# Nanobody replacements against a bulb-type lectin domain

## The sequences and the site

Target, a bulb-type lectin domain-containing protein: MFSKLILLLTCVNFIWTFSNKLEPDSCLNRGQSIQSFNGCFQLIMQDDGNLVIYRLSKKEAIWASATDRTCSNRACMQGDGNFVVYDCQNKATWASGTNDHEGSSIYMQNDGNLVIYAWPSGRAIWASNTQTWC

Starting nanobody: QVQLQESGGGLVQPGSSLRLSCAASGFNFDFYVMAWVRQAPGKGPEWVSSIHPENGDAWYATSVKGRFSISRDNPSKTLYLQMNSLRPEDSAVYYCARDDPNRLGDEFDYRGQGTQVTVSS

Computed backbone of the complex, before any changes:
Amino acid sequence: MFSKLILLLTCVNFIWTFSNKLEPDSCLNRGQSIQSFNGCFQLIMQDDGNLVIYRLSKKEAIWASATDRTCSNRACMQGDGNFVVYDCQNKATWASGTNDHEGSSIYMQNDGNLVIYAWPSGRAIWASNTQTWC
Amino acid sequence: QVQLQESGGGLVQPGSSLRLSCAASGFNFDFYVMAWVRQAPGKGPEWVSSIHPENGDAWYATSVKGRFSISRDNPSKTLYLQMNSLRPEDSAVYYCARDDPNRLGDEFDYRGQGTQVTVSS
Repeated sequence: MFSKLILLLTCVNFIWTFSNKLEPDSCLNRGQSIQSFNGCFQLIMQDDGNLVIYRLSKKEAIWASATDRTCSNRACMQGDGNFVVYDCQNKATWASGTNDHEGSSIYMQNDGNLVIYAWPSGRAIWASNTQTWC
Repeated sequence: QVQLQESGGGLVQPGSSLRLSCAASGFNFDFYVMAWVRQAPGKGPEWVSSIHPENGDAWYATSVKGRFSISRDNPSKTLYLQMNSLRPEDSAVYYCARDDPNRLGDEFDYRGQGTQVTVSS
């Protein structure tokens, strides 16, 4: 409680940091997104249940999980290396199928590709195959 | 065409340091994870280290973690490997490699002549 007041008085930076990746055991909940560092591409878990990559410069969807019209509400980079969209009953509605790759992360890249890189080598194990220019 | 040219190898004593370089051309270097792979005589290729193009995130084989440091300079399209505390088991030809997400598989894409590192024994 008292740390909140100290932070406000000591140059507390409300940093809205944009991450370009999800680490193991992290999820995008409804309305949350990650964005490429160049600001051109966004992966967003939409309120309609779709997980979508947008090219923001052209207001264009370039990839989707096609989970609209479901009660899907989160996309999780699981600790087992699978990237999974879950619905309101905790059923998978989409998955990358990359289980058995413990410690993997998913990156929204400057080239418009969404890529899962496996630990420990950093090899690509899944991609949206949406490489394009900003 | 993808071209990778390694340099910086040599003959050194145990405990020495070397810095390897890889000049890349023919592709958008800034888009790809780049890696170092090494091959000792009579052995298969061994992954050494990789680096993400944007985050500075790096991965290391257990055998080199804490001794080797991978880096890249995207403006000059150059990949580096700083090798410290070299051991005889580090002796190998070192190759620069690209991780191409459009060609998923078990092995990195390496195409250069490599650079020989020999740690004296």

Residues are numbered sequentially along each chain, not by an antibody scheme. All structures and binding outcomes here were computed, and none was measured.

The site combined target strands, carrying Tyr107, Gln109, Val115 and Tyr117, with the surrounding loops. These supplied Asn20 and Lys21, Asn110 and Asp111, the stretch from Pro120 to Ala124, and Gln131 and Trp133. The starting nanobody met this surface with all three binding loops (CDR1, CDR2 and CDR3) and its framework Trp47. Each design made one replacement in the template, meaning the best design up to that point.

## Design 1: aspartate 57 to glutamate

In the prediction, aspartate 57 to glutamate seemed unfavorable to binding. Asp57, in CDR2, formed a salt bridge with target Lys21 and a hydrogen bond to target Tyr107. Glutamate kept both, but the binder's nearby Asn55 lost its hydrogen bond to target Asn20. The extra methylene may have preserved the charge pairing at the cost of local geometry. The template was unchanged.

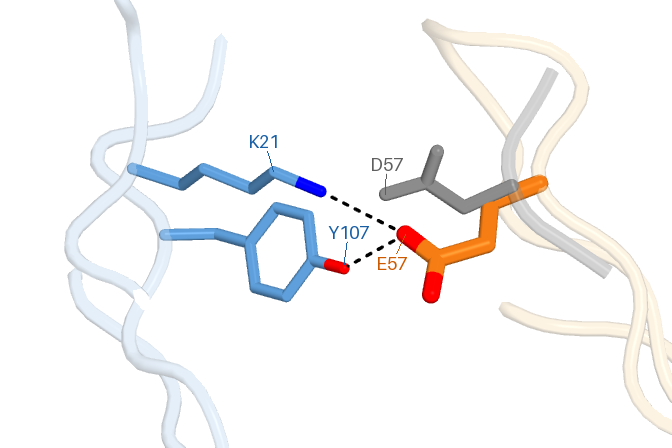
Aspartate 57 to glutamate, with the old side chain in gray, the new one in orange, and target Lys21 and Tyr107 in blue. The close-ups each come from a single predicted structure, whose polar contacts are dashed; the text follows the consensus of the predictions, so the two can differ.

## Design 2: phenylalanine 108 to tyrosine

For this binder, phenylalanine 108 to tyrosine was predicted to help binding. Phe108, in CDR3, lay against target Ser121 and Arg123. Tyrosine retained only the arginine contact, and binder Pro101 lost its contact with target Ala124, so the contacts did not explain the gain. A more polar ring may have suited the charged neighbor, although no new hydrogen bond appeared. This design became the template.

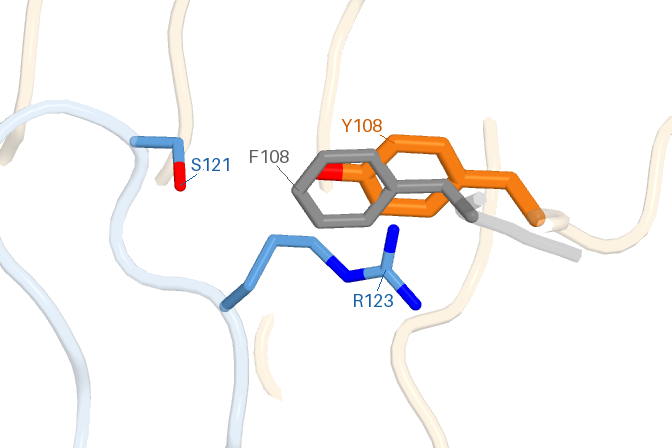
Phenylalanine 108 to tyrosine, beside target Ser121 and Arg123.

## Design 3: histidine 52 to leucine

Given histidine 52 to leucine, the design was expected to fall far short of the template in binding. His52, in CDR2, rested against target Tyr107 and Tyr117 while hydrogen bonding to target Gln109. The leucine design could not be placed reliably on the target, leaving its contacts unknown. Leucine has neither a flat ring nor polar side-chain atoms, and either loss could have mattered. The template kept His52.

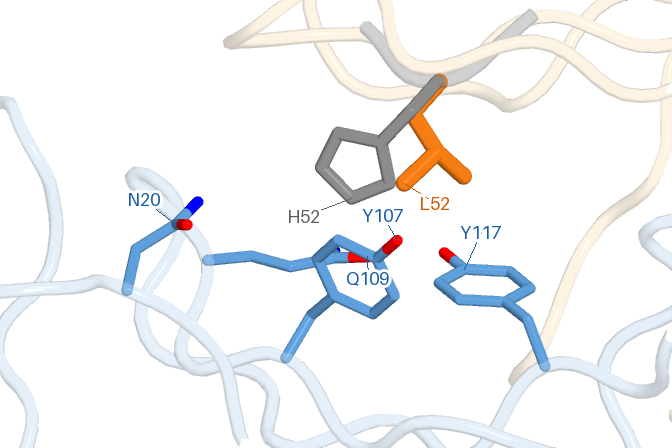
Histidine 52 to leucine, with target Tyr107, Gln109 and Tyr117.

## Design 4: aspartate 57 to leucine

Aspartate 57 to leucine registered as a large predicted regression from the template. No dependable model of the complex emerged, but a hydrocarbon side chain cannot reproduce aspartate's salt bridge to target Lys21 or its hydrogen bond to target Tyr107. Together with the milder setback from glutamate, this suggested that the position needed a carboxylate, preferably on a short side chain. Asp57 stayed.

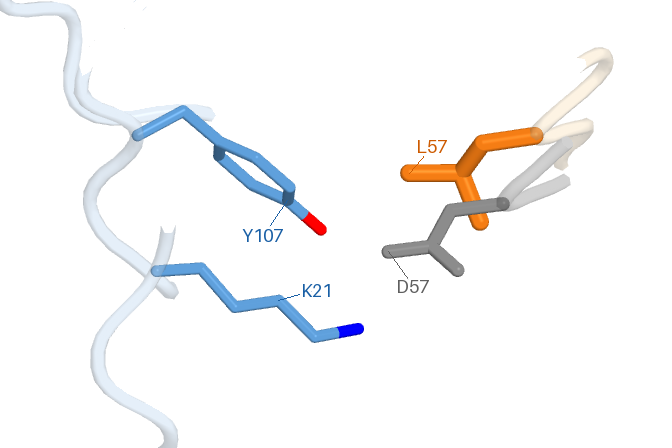
Aspartate 57 to leucine, near target Lys21 and Tyr107.

## Design 5: tryptophan 59 to methionine

With tryptophan 59 to methionine, the binder was expected to bind much less tightly. This CDR2 tryptophan spread across target Tyr117, Pro120, Ser121 and Gly122, whereas the methionine design had no trustworthy binding arrangement. Methionine is hydrophobic but narrow and flexible, so it probably could not stand in for a broad, rigid indole ring. The replacement was dropped.

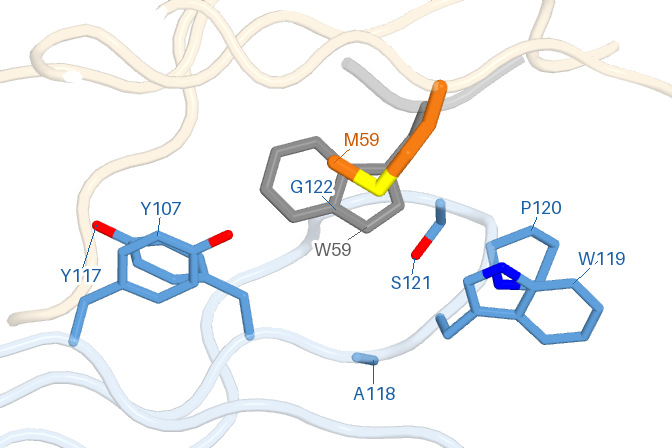
Tryptophan 59 to methionine, with target Tyr107 and the stretch from Tyr117 to Gly122.

## Design 6: asparagine 55 to aspartate

Asparagine 55 to aspartate seemed not to matter for predicted binding. Asn55, in CDR2, hydrogen bonded to target Asn20 and touched target Phe37. Aspartate stayed against the phenylalanine and exchanged the hydrogen bond for a salt bridge with target Lys21. One polar interaction may simply have offset the other. The template retained Asn55.

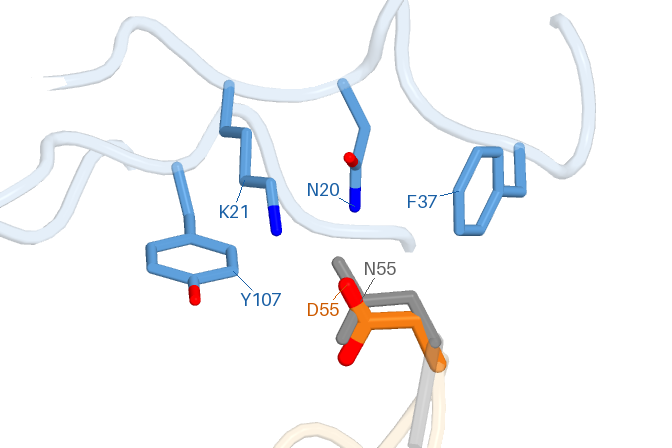
Asparagine 55 to aspartate, among target Asn20, Lys21 and Phe37.

## Design 7: histidine 52 to tyrosine

Placed in the template, histidine 52 to tyrosine appeared unfavorable to modelled binding. Tyrosine preserved the packing against target Tyr107 and Tyr117, but touched target Gln109 without hydrogen bonding to it. Elsewhere, binder Pro101 regained target Ala124, while binder Phe31 lost target Gln131. Since tyrosine fared better than leucine, a ring probably supplied part of what was needed, with histidine's size and hydrogen bond supplying more. His52 remained.

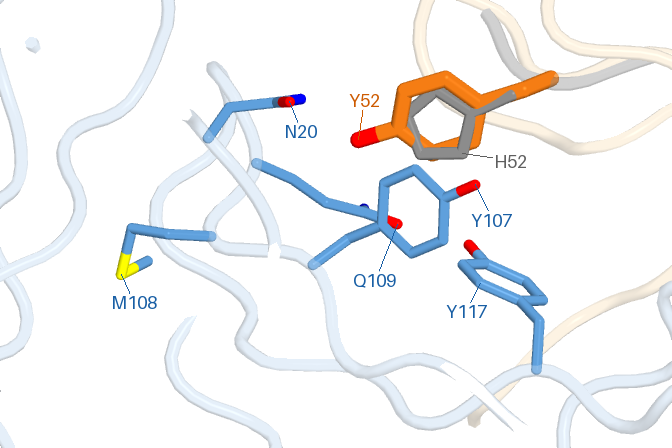
Histidine 52 to tyrosine, facing target Tyr107, Gln109 and Tyr117.

## Design 8: glutamate 54 to leucine

For this binder, glutamate 54 to leucine was predicted to hinder binding greatly. Glu54, in CDR2, hydrogen bonded to target Asn20 and the backbone of target Asn110, and lay against target Gln109 and Asn110. Leucine kept only the packing against that last residue. Binder Asn55 picked up target Tyr107, and binder Phe31 lost target Gln131. Removing hydrogen bond acceptors from this polar patch was the likely cost, and the template stood.

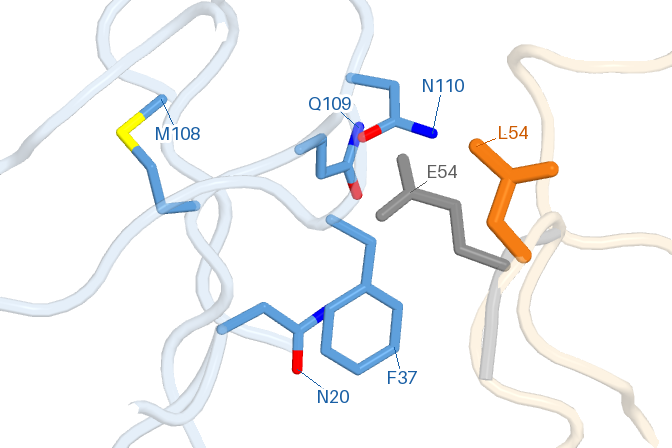
Glutamate 54 to leucine, with target Asn20, Gln109 and Asn110.

## Design 9: tyrosine 108 to tryptophan

Given tyrosine 108 to tryptophan, the design was expected to bind less well than the template. Both rings leaned on target Arg123, so the contacts offered no explanation. Tyrosine had outperformed both a smaller and a larger aromatic residue, suggesting that its shape or hydroxyl mattered more than ring area. Tyr108 was kept.

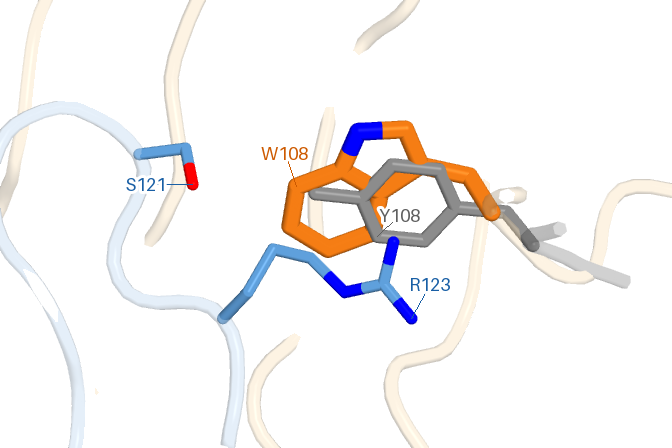
Tyrosine 108 to tryptophan, beside target Ser121 and Arg123.

## Design 10: glutamate 54 to aspartate

Glutamate 54 to aspartate came out as a predicted improvement on the template. The shorter acid gave up target Asn20 and Gln109 and concentrated on target Asn110, keeping the packing and backbone hydrogen bond while adding a hydrogen bond to its side chain. Binder His52 also gained packing against target Gln109. Unlike leucine, aspartate preserved the carboxylate, and it seemed to position that group better than glutamate did. This design became the template.

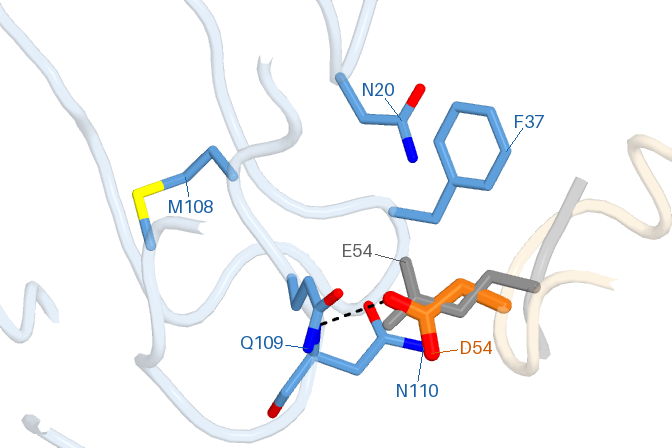
Glutamate 54 to aspartate, with target Asn20, Gln109 and Asn110.

## Design 11: asparagine 55 to aspartate, alongside Asp54

With asparagine 55 to aspartate in the updated template, the binder was expected to bind about as tightly. Here Asn55 only touched target Phe37, and aspartate again added a salt bridge to target Lys21. No hydrogen bond was sacrificed this time, so a simple exchange could not explain both results. Perhaps the lysine, already paired with binder Asp57, had little to offer another acid. The replacement was not carried forward.

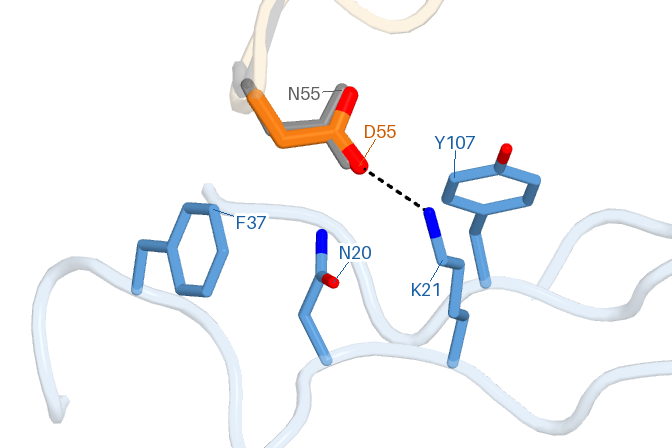
Asparagine 55 to aspartate, near target Asn20, Lys21 and Phe37.

## Design 12: alanine 58 to threonine

Alanine 58 to threonine seemed to make no difference to computed binding. Although this CDR2 position lay between binder Asp57 and Trp59, neither alanine nor threonine made a persistent contact with the target. The side chain probably pointed away from the interface. The template kept Ala58.

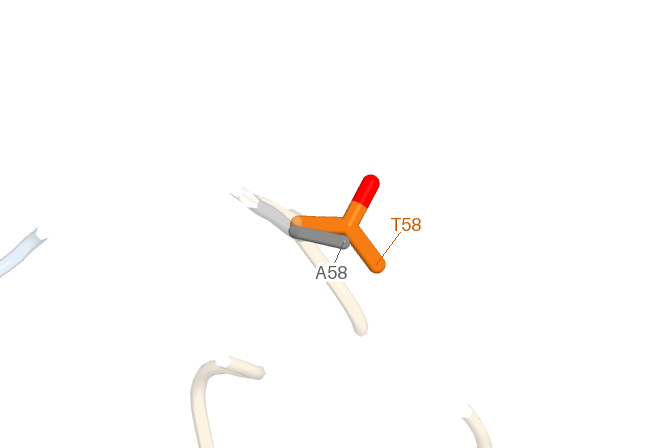
Alanine 58 to threonine, with no target residue close enough to be drawn.

## Design 13: proline 101 to tryptophan

In the model, proline 101 to tryptophan appeared strongly unfavorable to binding. In this template, Pro101 of CDR3 sat against target Val115 and Ala124. Tryptophan reached target Ala127 and Gln131 instead, and binder Asp54 lost its hydrogen bond to the side chain of target Asn110. The indole was probably too large for proline's niche, and losing proline's backbone constraint may also have loosened the loop. Pro101 stayed.

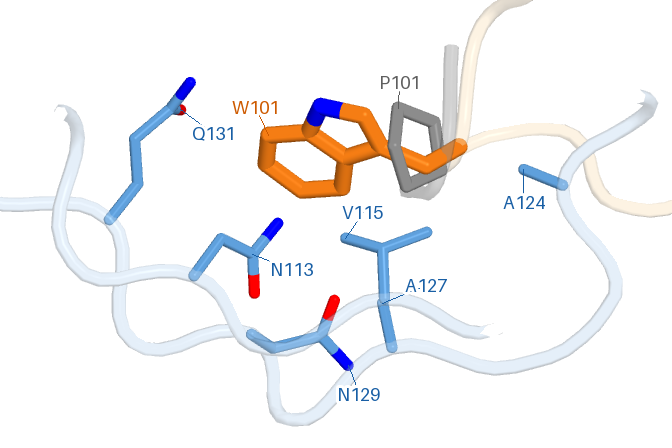
Proline 101 to tryptophan, among target Val115, Ala124, Ala127 and Gln131.

## Design 14: tryptophan 59 to asparagine

Tryptophan 59 to asparagine was predicted to hinder this binder severely. The indole now covered target Tyr107 as well as target Tyr117 and Pro120 through Gly122. Asparagine reached only target Pro120, touching it and hydrogen bonding to its backbone. As with methionine, the likely problem was the loss of a wide packing surface, which the new hydrogen bond did not repay. Trp59 was retained.

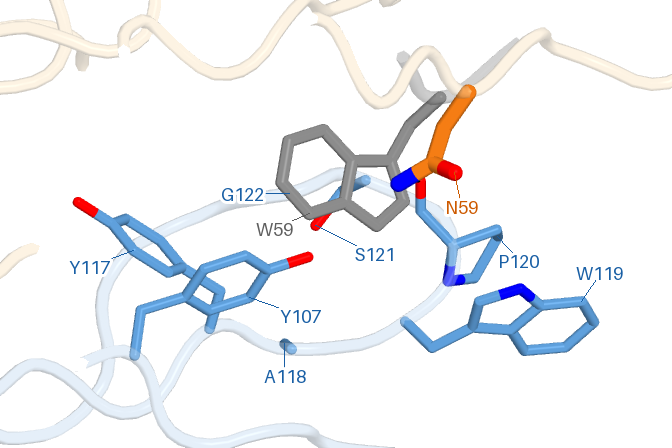
Tryptophan 59 to asparagine, with target Tyr107, Tyr117 and Pro120 through Gly122.

## Design 15: asparagine 102 to serine

Given asparagine 102 to serine, the design was expected to surpass the template in binding. Asn102, in CDR3, only grazed target Asn129 and Gln131, and serine brushed just the former. Meanwhile, binder Asn28 in CDR1 gained a contact with target Trp133. The smaller side chain may have let this edge of the interface settle closer, which would make the benefit indirect. This design became the template.

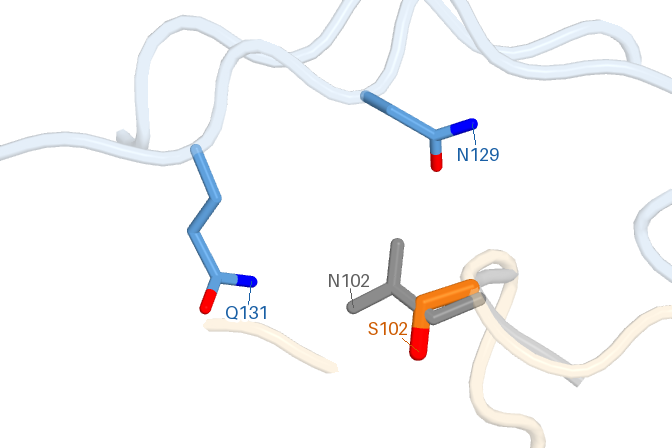
Asparagine 102 to serine, near target Asn129 and Gln131.

## Design 16: valine 33 to isoleucine

Valine 33 to isoleucine amounted to a large regression in predicted binding. Both side chains at this CDR1 position pressed against target Tyr117, but with isoleucine, binder Asn28 lost target Trp133. That change hardly explained so large an effect. The space beside the tyrosine may have been too tight for even one more carbon. The template kept Val33.

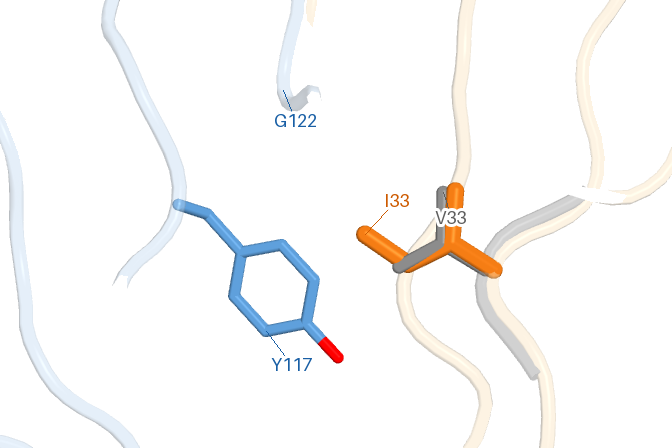
Valine 33 to isoleucine, beside target Tyr117 and Gly122.

## Design 17: phenylalanine 31 to valine

With phenylalanine 31 to valine, the binder was expected to bind less tightly. Phe31, in CDR1, spanned target Asp111, Gln131 and Trp133, while valine reached only the aspartate. Binder Asn28 also lost target Trp133, although framework Trp47 gained a hydrogen bond to the backbone of target Ser121. The ring's reach seemed important for holding this edge of the site, and Phe31 remained.

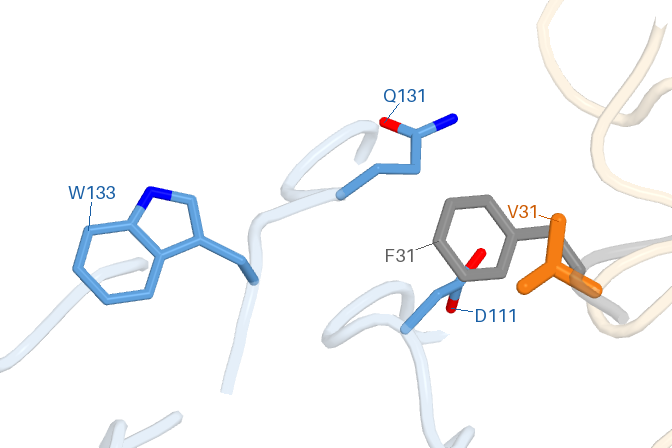
Phenylalanine 31 to valine, with target Asp111, Gln131 and Trp133.

## Design 18: tyrosine 32 to phenylalanine

Tyrosine 32 to phenylalanine seemed not to affect predicted binding. Either ring at this CDR1 position made only glancing contact with target Gln131, so the hydroxyl probably contributed little to the interface. The template was unchanged.

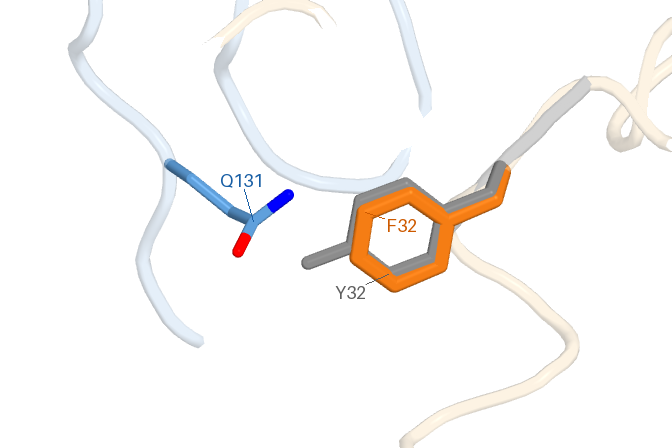
Tyrosine 32 to phenylalanine, near target Gln131.

## The best design

Design 15 was the best overall, combining phenylalanine 108 to tyrosine, glutamate 54 to aspartate and asparagine 102 to serine. It was predicted to bind far better than the starting nanobody, and its interface was modelled with confidence.

Final sequence: QVQLQESGGGLVQPGSSLRLSCAASGFNFDFYVMAWVRQAPGKGPEWVSSIHPDNGDAWYATSVKGRFSISRDNPSKTLYLQMNSLRPEDSAVYYCARDDPSRLGDEYDYRGQGTQVTVSS

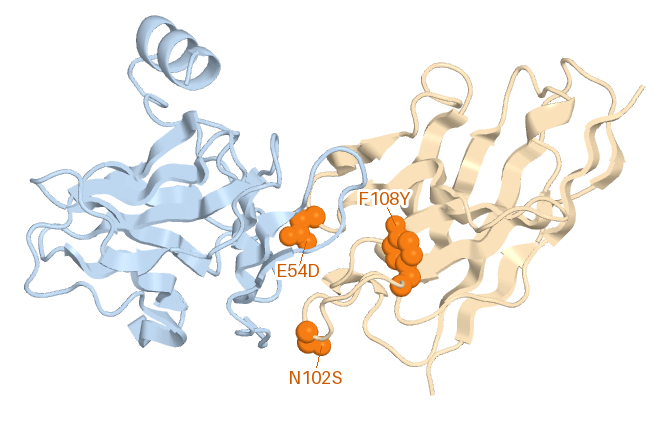
The whole final complex, with the target in pale blue, the binder in pale orange and the side chains that differ from the start as orange spheres.

## What this target wants from a binder

The predictions favored a closely fitted core around target Tyr107 and Tyr117, with the binder supplying a broad indole at 59, a hydrogen-bonding histidine at 52 and a compact valine at 33. Beside that core they favored short acids: binder Asp54 for target Asn110, and binder Asp57 for target Lys21 and Tyr107.

Elsewhere on the binder, they preferred phenylalanine at 31 to reach target Trp133, proline at 101 against target Val115, a small serine at 102, and tyrosine at 108 against target Arg123. In the final model, that arginine also formed a salt bridge with binder Asp99 and hydrogen bonds with the binder backbone from Gly105 to Glu107, though no replacement tested these positions.

The replacements tried at binder positions 32, 55 and 58 made little predicted difference. The predictions argued against putting leucine at the polar positions 52, 54 and 57, removing the rings at 31 and 59, and using larger side chains than the final ones at 33, 52, 54, 57, 101 and 108.